The binder covers a surface of bacteriophage lambda head decoration protein D made mostly of loops, where acidic side chains lie beside small hydrophobic patches.

Target sequence: MTLETYTPDTRFATSEPAYTTEITIASGEDLAALTPLGQLTATGEFVEWAPGAADGSEVATRMTVAAVDATGGAVVTQAYKSGCFNTDLVVWGAATALQKSLAFAGTPISVQTAG

Starting antibody Fv: VH: EVQLQESGPSLVKPSQTLSLTCSVTGDSITSDRWSWIRKFPGNKLEYMGYISYSGYAIYHPSLKSRISITRDTSKNQYYLQLNSVTTEDTATYYCASYRGHVWGAGTTVTVSS VL: DIVLTQSPATLSVTPGDSVSLSCRASQSIIITLHWYQQKSHESPRLLIKYASTLLSGIPSRFSGSGSGTDFTLSINSVETEDFGMYFCQQRNYEPSTFGGGTKLEIK

Folding the sequences together gives this model.
Amino acid sequence: MTLETYTPDTRFATSEPAYTTEITIASGEDLAALTPLGQLTATGEFVEWAPGAADGSEVATRMTVAAVDATGGAVVTQAYKSGCFNTDLVVWGAATALQKSLAFAGTPISVQTAG
Amino acid sequence: EVQLQESGPSLVKPSQTLSLTCSVTGDSITSDRWSWIRKFPGNKLEYMGYISYSGYAIYHPSLKSRISITRDTSKNQYYLQLNSVTTEDTATYYCASYRGHVWGAGTTVTVSS
Amino acid sequence: DIVLTQSPATLSVTPGDSVSLSCRASQSIIITLHWYQQKSHESPRLLIKYASTLLSGIPSRFSGSGSGTDFTLSINSVETEDFGMYFCQQRNYEPSTFGGGTKLEIK
Repeated sequence: MTLETYTPDTRFATSEPAYTTEITIASGEDLAALTPLGQLTATGEFVEWAPGAADGSEVATRMTVAAVDATGGAVVTQAYKSGCFNTDLVVWGAATALQKSLAFAGTPISVQTAG
Repeated sequence: EVQLQESGPSLVKPSQTLSLTCSVTGDSITSDRWSWIRKFPGNKLEYMGYISYSGYAIYHPSLKSRISITRDTSKNQYYLQLNSVTTEDTATYYCASYRGHVWGAGTTVTVSS
Repeated sequence: DIVLTQSPATLSVTPGDSVSLSCRASQSIIITLHWYQQKSHESPRLLIKYASTLLSGIPSRFSGSGSGTDFTLSINSVETEDFGMYFCQQRNYEPSTFGGGTKLEIK
């Protein structure tokens, strides 16, 4: 998150409250705000959601609040654990439309177009 | 300082398997995801695939039937195998960190009889 | 596959000129567009991530803009070290793809 700019935040699709929790982002990650995250089963660290993987990162359960640069090592940051977000502003990464539609199924996070 | 270096043959005959090694220094191979990318004559780049934090590999769908990316954490190396090559596989092959922050120098592989 | 169309294919300029390089996606990729520079006899170098975020150590004369399908890399006052190839990359849809490149060359 930069303190140099102010832009009204339109990331939410509804007025539903969004809650955050502390997580550790794995070394090597370099993420934009609103990036879906999966948790590595081997370490408990979070990485960009990777549908089709088999290491835990394939299950999206959190989303970044702010940009995170972990290229110099793992970083502790706040991540969303709930809320309803504008899917058009979510940084989905390399995923199919079907994978995106299923990403947060069964979690307290939901995505939709803003109404 | 993280450094990547490709090694392997510069010439491979058609129908053979292309095998390349990427040696990683300055970082543990388990601390990132690592990619193979190739550049064809004419400057066309193709993302071939990557190996994840856990050693699980993800491949470009058009290559999936003949590509393998693996690693050896004790040597801090990861590998590309490309089976059944043709002259259309002639390219410069790069290893790179997944997000593109670090690249190897590249190695040119020619496929010809 | 998402096609990234870069234009122009070649851009001939004098040092000190300001330039814009275009990358157009065949469908929306939101902001998952990254820009690379590749100079002669070197490997690619990441300049801009997520359409507009400049990497640490990249001169401020470089900037990126756009979202959706139309993206621009701008260089304000080209320096002699800036000549080379420029590629865009998307990672919004599998497989990740690159544009065909723009060659920035001295006039």

All structures and binding effects here come from prediction rather than measurement. Binder residues are marked heavy or light, and unmarked residues belong to the target. Numbering is sequential along each chain.

## Round 1

Q: What is the net effect on binding of heavy R99Y, light Y93Q and light E94W?

A: A predicted gain, and all three replacements carry forward. In CDR-H3, heavy Tyr99 trades arginine's salt bridges with Glu29 and Glu48 for hydrogen bonds. In CDR-L3, where the old residues only grazed the target, light Gln93 and light Trp94 form backbone hydrogen bonds with Gly93 and Ala95, respectively. The tryptophan also covers Ala94 and Ala95. Either loop could supply the gain.

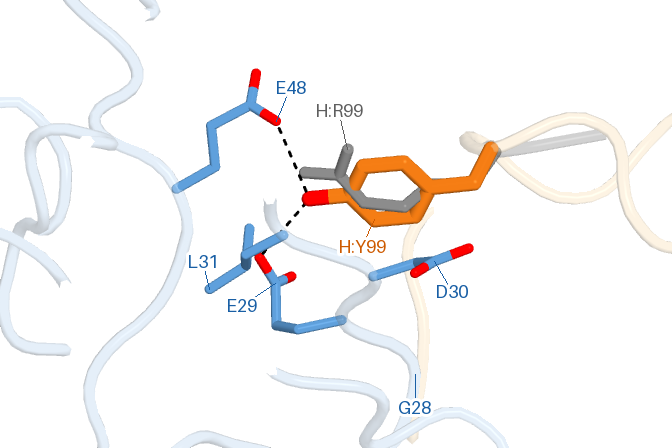
Heavy R99Y, old side chain gray and new orange, with target Glu29, Asp30 and Glu48 in blue. Dashes in these pictures mark polar contacts in a single prediction; some don't hold up in repeat predictions, and the text doesn't count them.

## Round 2

Q: Might heavy Y98S with heavy H101Y make this a weaker binder?

A: Yes, it is predicted to be far weaker. Heavy Ser98 loses tyrosine's hydrogen bond to Glu48, while heavy Tyr101 keeps histidine's contacts with Asp30 and Thr71. Shrinking one CDR-H3 residue while enlarging another may unsettle the loop.

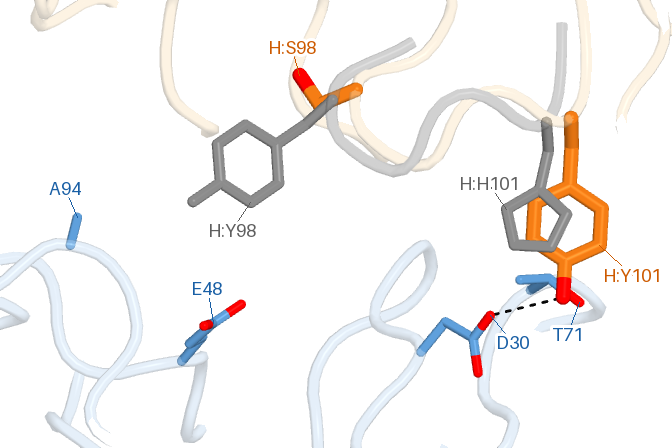
Heavy H101Y and heavy Y98S, with target Asp30, Glu48 and Thr71.

## Round 3

Q: How would heavy Y98L with light I31V affect complex formation?

A: It is predicted to be about the same, so the running best stays. Heavy Leu98 gives up the Glu48 hydrogen bond, and the shorter light Val31 in CDR-L1 loses steady contact with Val91. Neither contact appears essential.

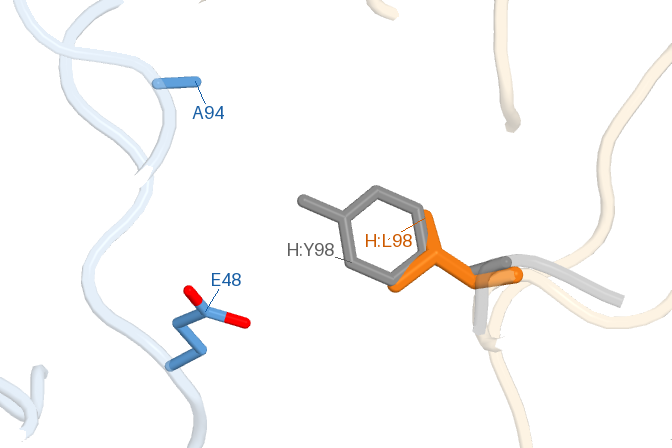
Heavy Y98L, with target Glu48 and Ala94.

## Round 4

Q: True or false: relative to the running best, heavy D32A with light I30V would favor binding.

A: True, as modelled, and both are kept. Heavy Ala32 in CDR-H1 drops a contact with Gly28, while light Val30 still rests against Leu89. Light Asn92 gains a hydrogen bond to the Trp92 backbone, and light Gln93 another to Lys100. Removing a negative charge near an acidic loop may also help.

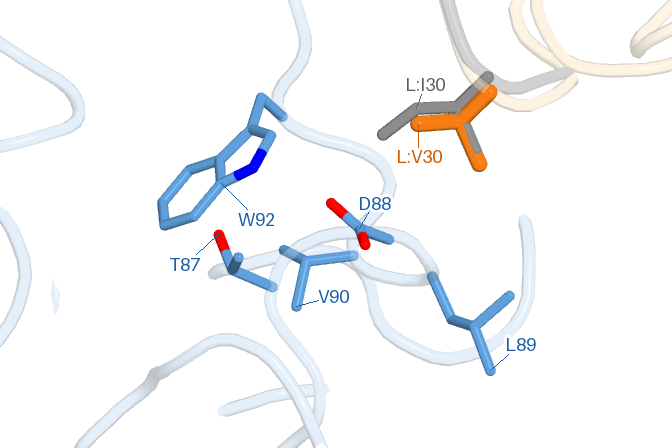
Light I30V, with target Asp88, Leu89 and Val90.

## Round 5

Q: What is the net effect of heavy Y99R with light W94H?

A: A large predicted loss in binding. Heavy Arg99 restores the salt bridges to Glu29 and Glu48, but packing against Glu29 diminishes. Light His94 keeps the backbone bond to Ala95 but no longer reaches Thr96. Charge pairing apparently cannot make up for what the larger rings provided.

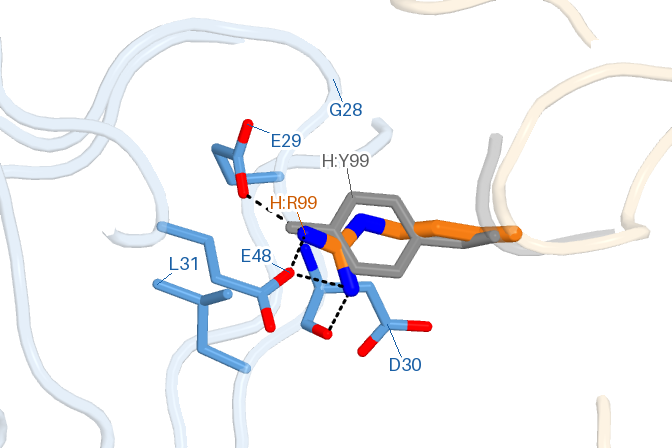
Heavy Y99R, with target Glu29, Asp30 and Glu48.

## Round 6

Q: Could you tell me whether heavy S54A with heavy Y56F weakens binding?

A: Not weaker, just about equivalent in the prediction, and neither is kept. These CDR-H2 residues lose their hydroxyls, and with them hydrogen bonds to Asp55 and the Gly52 backbone. Their packing survives and seems sufficient.

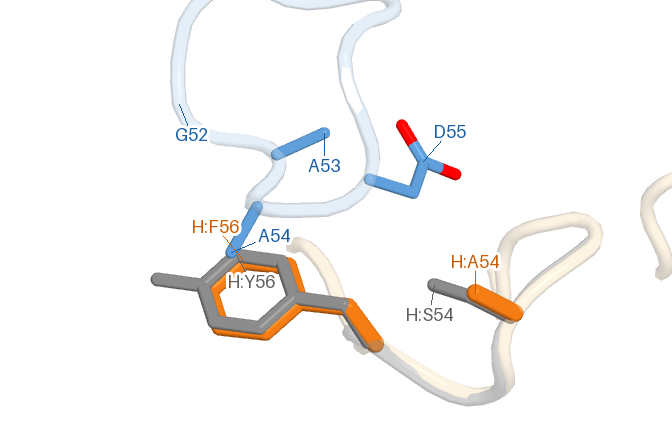
Heavy Y56F and heavy S54A, with target Gly52 through Asp55.

## Round 7

Q: What do you predict for complex formation with heavy S31L, heavy I58V and heavy Y99H?

A: It is predicted to be disfavored. Heavy Leu31 remains peripheral, and heavy Val58 loses contact with Ala53. Heavy His99 bonds to the Asp30 backbone instead of Glu29 and Glu48, perhaps because it lacks tyrosine's reach.

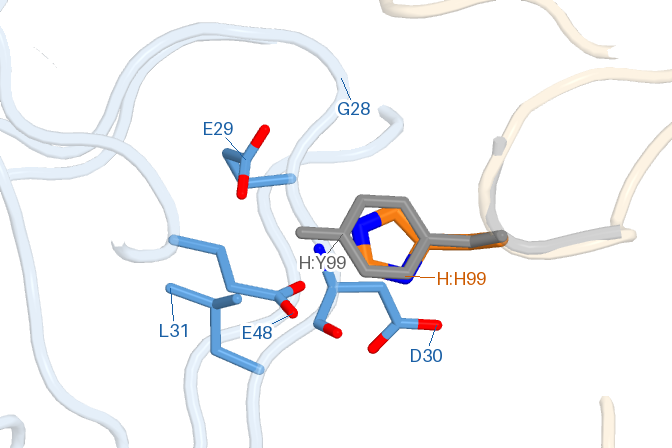
Heavy Y99H, with target Glu29, Asp30 and Glu48.

## Round 8

Q: True or false: heavy Y99L with light K49Y would favor binding.

A: False; it is predicted to disfavor binding strongly. The replacements remove the hydroxyl that bonded to Glu29 and Glu48 and the framework charge that paired with Asp30. The variant cannot be placed reliably on the target, so its new contacts are unknown.

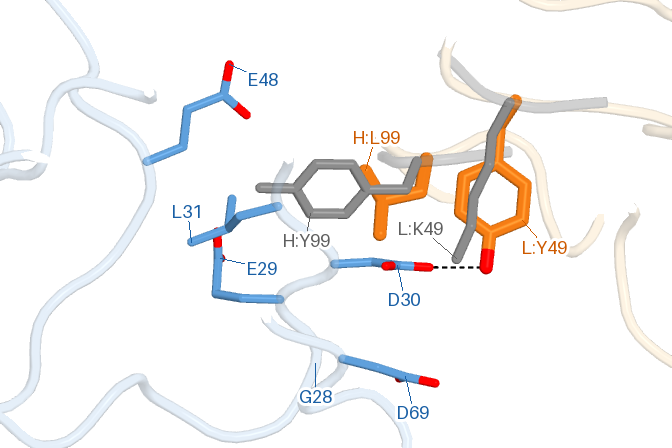
Heavy Y99L and light K49Y, with target Glu29, Asp30, Glu48 and Asp69.

## Round 9

Q: What net effect follows from heavy Y53M with light Y50M?

A: A large computed loss in binding. Heavy Met53 retains only Val47, losing hydrogen bonds to Glu29 and the Ser27 backbone and packing against Glu29 and Leu40. Light Met50 in CDR-L2 keeps Leu31 and Ala32 but loses Asp30. Methionine offers neither a flat ring nor a hydroxyl, which probably matters at one or both sites.

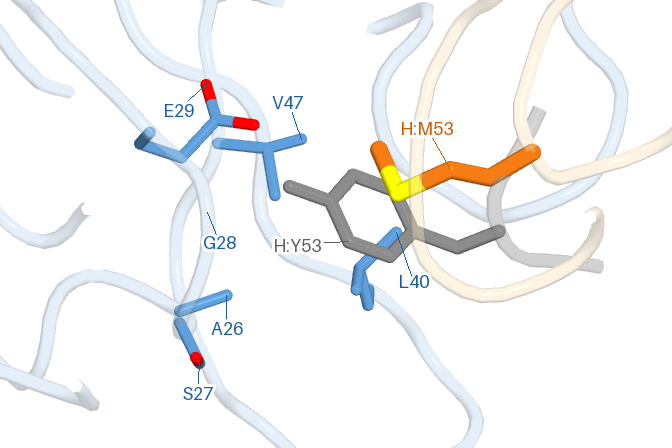
Heavy Y53M, with target Ser27, Glu29, Leu40 and Val47.

## Round 10

Q: Would heavy S52A with heavy Y98P make a weaker binder?

A: Yes, much weaker by prediction. Heavy Ala52 loses serine's hydrogen bond to Asp55, and heavy Pro98 loses Glu48. Since leucine was tolerated without the Glu48 contact, proline's backbone constraint or the missing serine hydroxyl is a likelier cause.

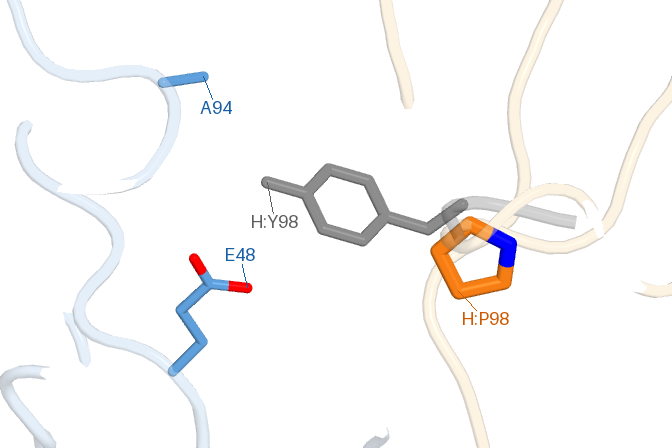
Heavy Y98P, with target Glu48 and Ala94.

## Round 11

Q: How would complex formation fare with heavy Y99N and light Q93Y?

A: It is predicted to be strongly disfavored. The short heavy Asn99 bonds to the Gly28 backbone instead of Glu29 and Glu48. Light Tyr93 only skims the surface, giving up hydrogen bonds to Gly93 and Lys100. Both loops appear to lose anchorage.

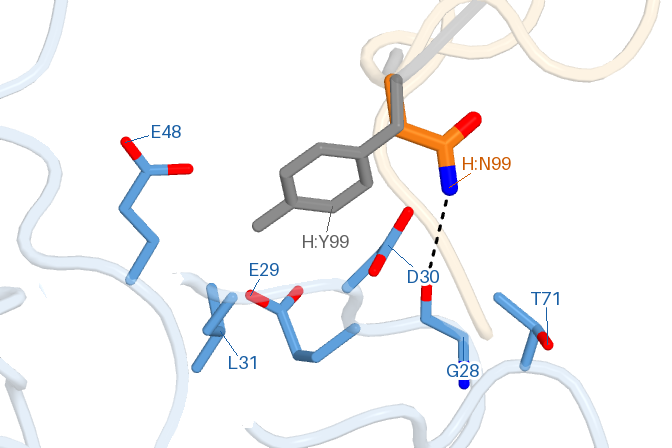
Heavy Y99N, with target Gly28, Glu29 and Glu48.

## Round 12

Q: True or false: heavy S31N with light T32N would favor binding.

A: True, by prediction, and both join the running best. Heavy Asn31 brushes Ser27 and Gly28 as serine did, and light Asn32 lies against Val91 as threonine did. The contacts do not explain the gain.

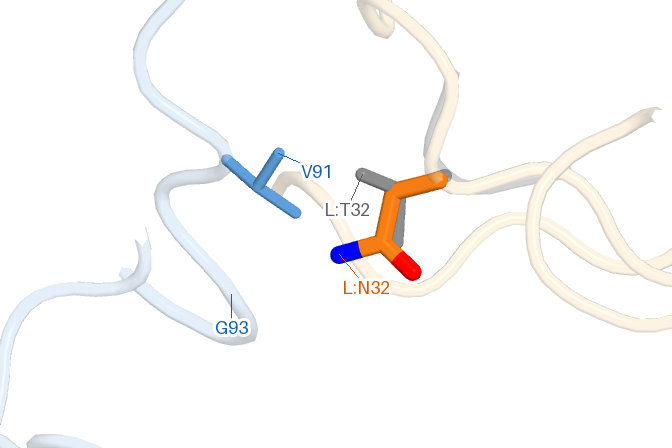
Light T32N, with target Val91 and Gly93.

## Round 13

Q: What is the net effect of heavy Y99R with light W94H on this newer running best?

A: A predicted loss in binding, milder than in round 5. Light His94 matches tryptophan's contacts with Ala94 and Ala95. Heavy Arg99 again forms salt bridges, while both it and heavy Tyr53 lose packing against Glu29, suggesting that close fit there matters.

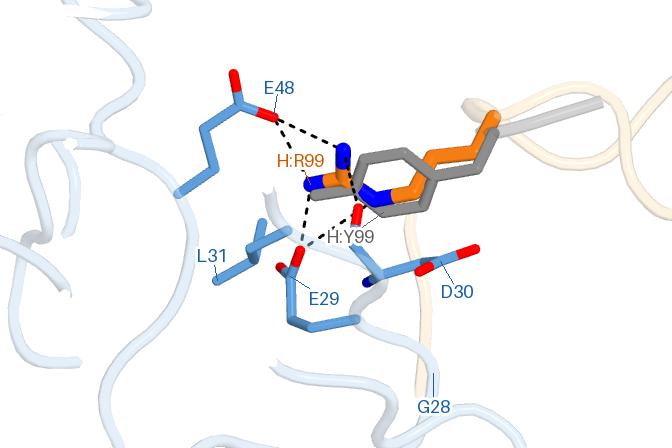
Heavy Y99R, with target Glu29, Asp30 and Glu48.

## Round 14

Q: Might heavy S54L, heavy Y56I and light Y50E weaken binding?

A: Yes, weaker binding is expected. The heavy replacements forfeit hydrogen bonds to Asp55 and Gly52, which seemed dispensable in round 6. Light Glu50 puts a negative charge beside Asp30, where tyrosine had bonded to the backbone. Repulsion is a plausible cause, though it is not isolated.

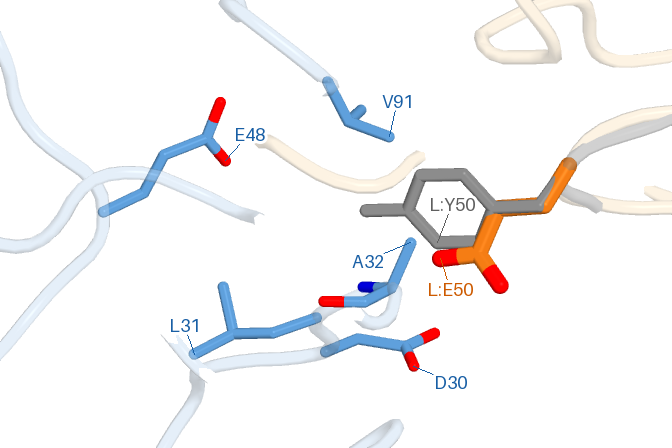
Light Y50E, with target Asp30, Leu31 and Ala32.

## Round 15

Q: What would heavy Y99F, light R91Q and light N92M do to complex formation?

A: They are predicted to disfavor it strongly. Heavy Phe99 still packs against Glu29 and Asp30 but has no hydroxyl for the glutamates. Light Gln91 stays marginal, like the arginine. Light Met92 exchanges hydrogen bonds with Trp92 and Lys100 for contact with Leu89 and Val91. Added hydrophobic contact seems a poor substitute for these polar links.

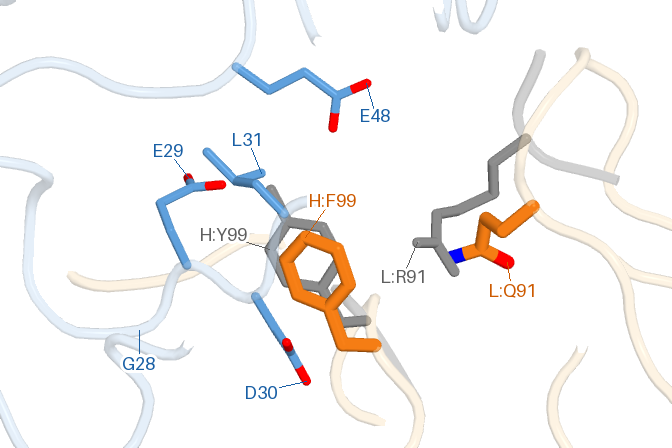
Heavy Y99F and light R91Q, with target Glu29, Asp30 and Glu48.

## Round 16

Q: True or false: heavy A32F with light W94Y would favor binding.

A: False; predicted binding is essentially unaffected, and neither is kept. Heavy Phe32 rests on Gly28, which alanine hardly reached. Light Tyr94 preserves tryptophan's packing and backbone bond and adds Thr96, so another large aromatic seems acceptable.

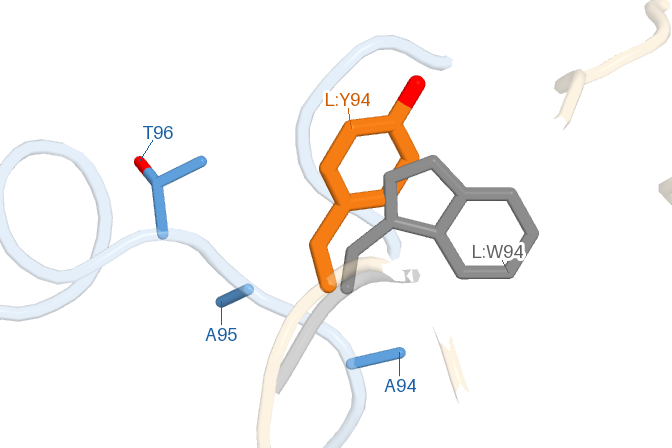
Light W94Y, with target Ala94, Ala95 and Thr96.

## Round 17

Q: What is the net effect of heavy Y99K with light N92H?

A: A large predicted loss in binding. Heavy Lys99 forms a salt bridge with Glu48 but leaves Glu29. Light His92 bonds to Lys100 but loses the Trp92 backbone bond. Heavy Ser52 and heavy Tyr53 also lose hydrogen bonds, hinting at a wider shift in fit.

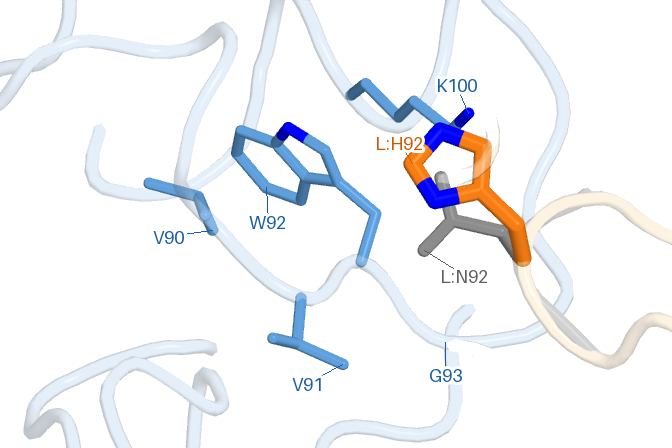
Light N92H, with target Trp92 and Lys100.

## The overall best

The round 12 design is best, with far better predicted binding than the start. It carries heavy S31N, D32A and R99Y, and light I30V, T32N, Y93Q and E94W.

Final sequence: VH: EVQLQESGPSLVKPSQTLSLTCSVTGDSITNARWSWIRKFPGNKLEYMGYISYSGYAIYHPSLKSRISITRDTSKNQYYLQLNSVTTEDTATYYCASYYGHVWGAGTTVTVSS VL: DIVLTQSPATLSVTPGDSVSLSCRASQSIVINLHWYQQKSHESPRLLIKYASTLLSGIPSRFSGSGSGTDFTLSINSVETEDFGMYFCQQRNQWPSTFGGGTKLEIK

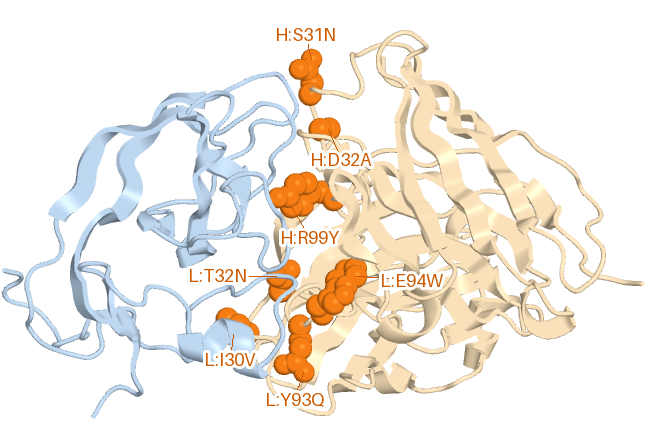
The final complex, target pale blue and binder pale orange, with side chains changed from the start as orange spheres.

## What this target wants

Because the replacements came in groups, preferences at single positions are inferences. Around Glu29, Asp30 and Glu48, the predictions favor tyrosines that both pack and donate hydrogen bonds: heavy Tyr99, heavy Tyr53 and light Tyr50. Heavy Arg33 and light Lys49 supply the salt bridges. Along Trp92 to Ala95, they favor backbone hydrogen bonding from light Asn92 and light Gln93, followed by a large aromatic at light position 94. The hydroxyls of heavy Ser54 and heavy Tyr56 appear optional.

The clearest thing to avoid is replacing heavy Tyr99: every variant that did so was predicted to bind less well, even with a positive charge facing the glutamates. The predictions also caution against an acid beside Asp30, and against serine or proline at heavy position 98.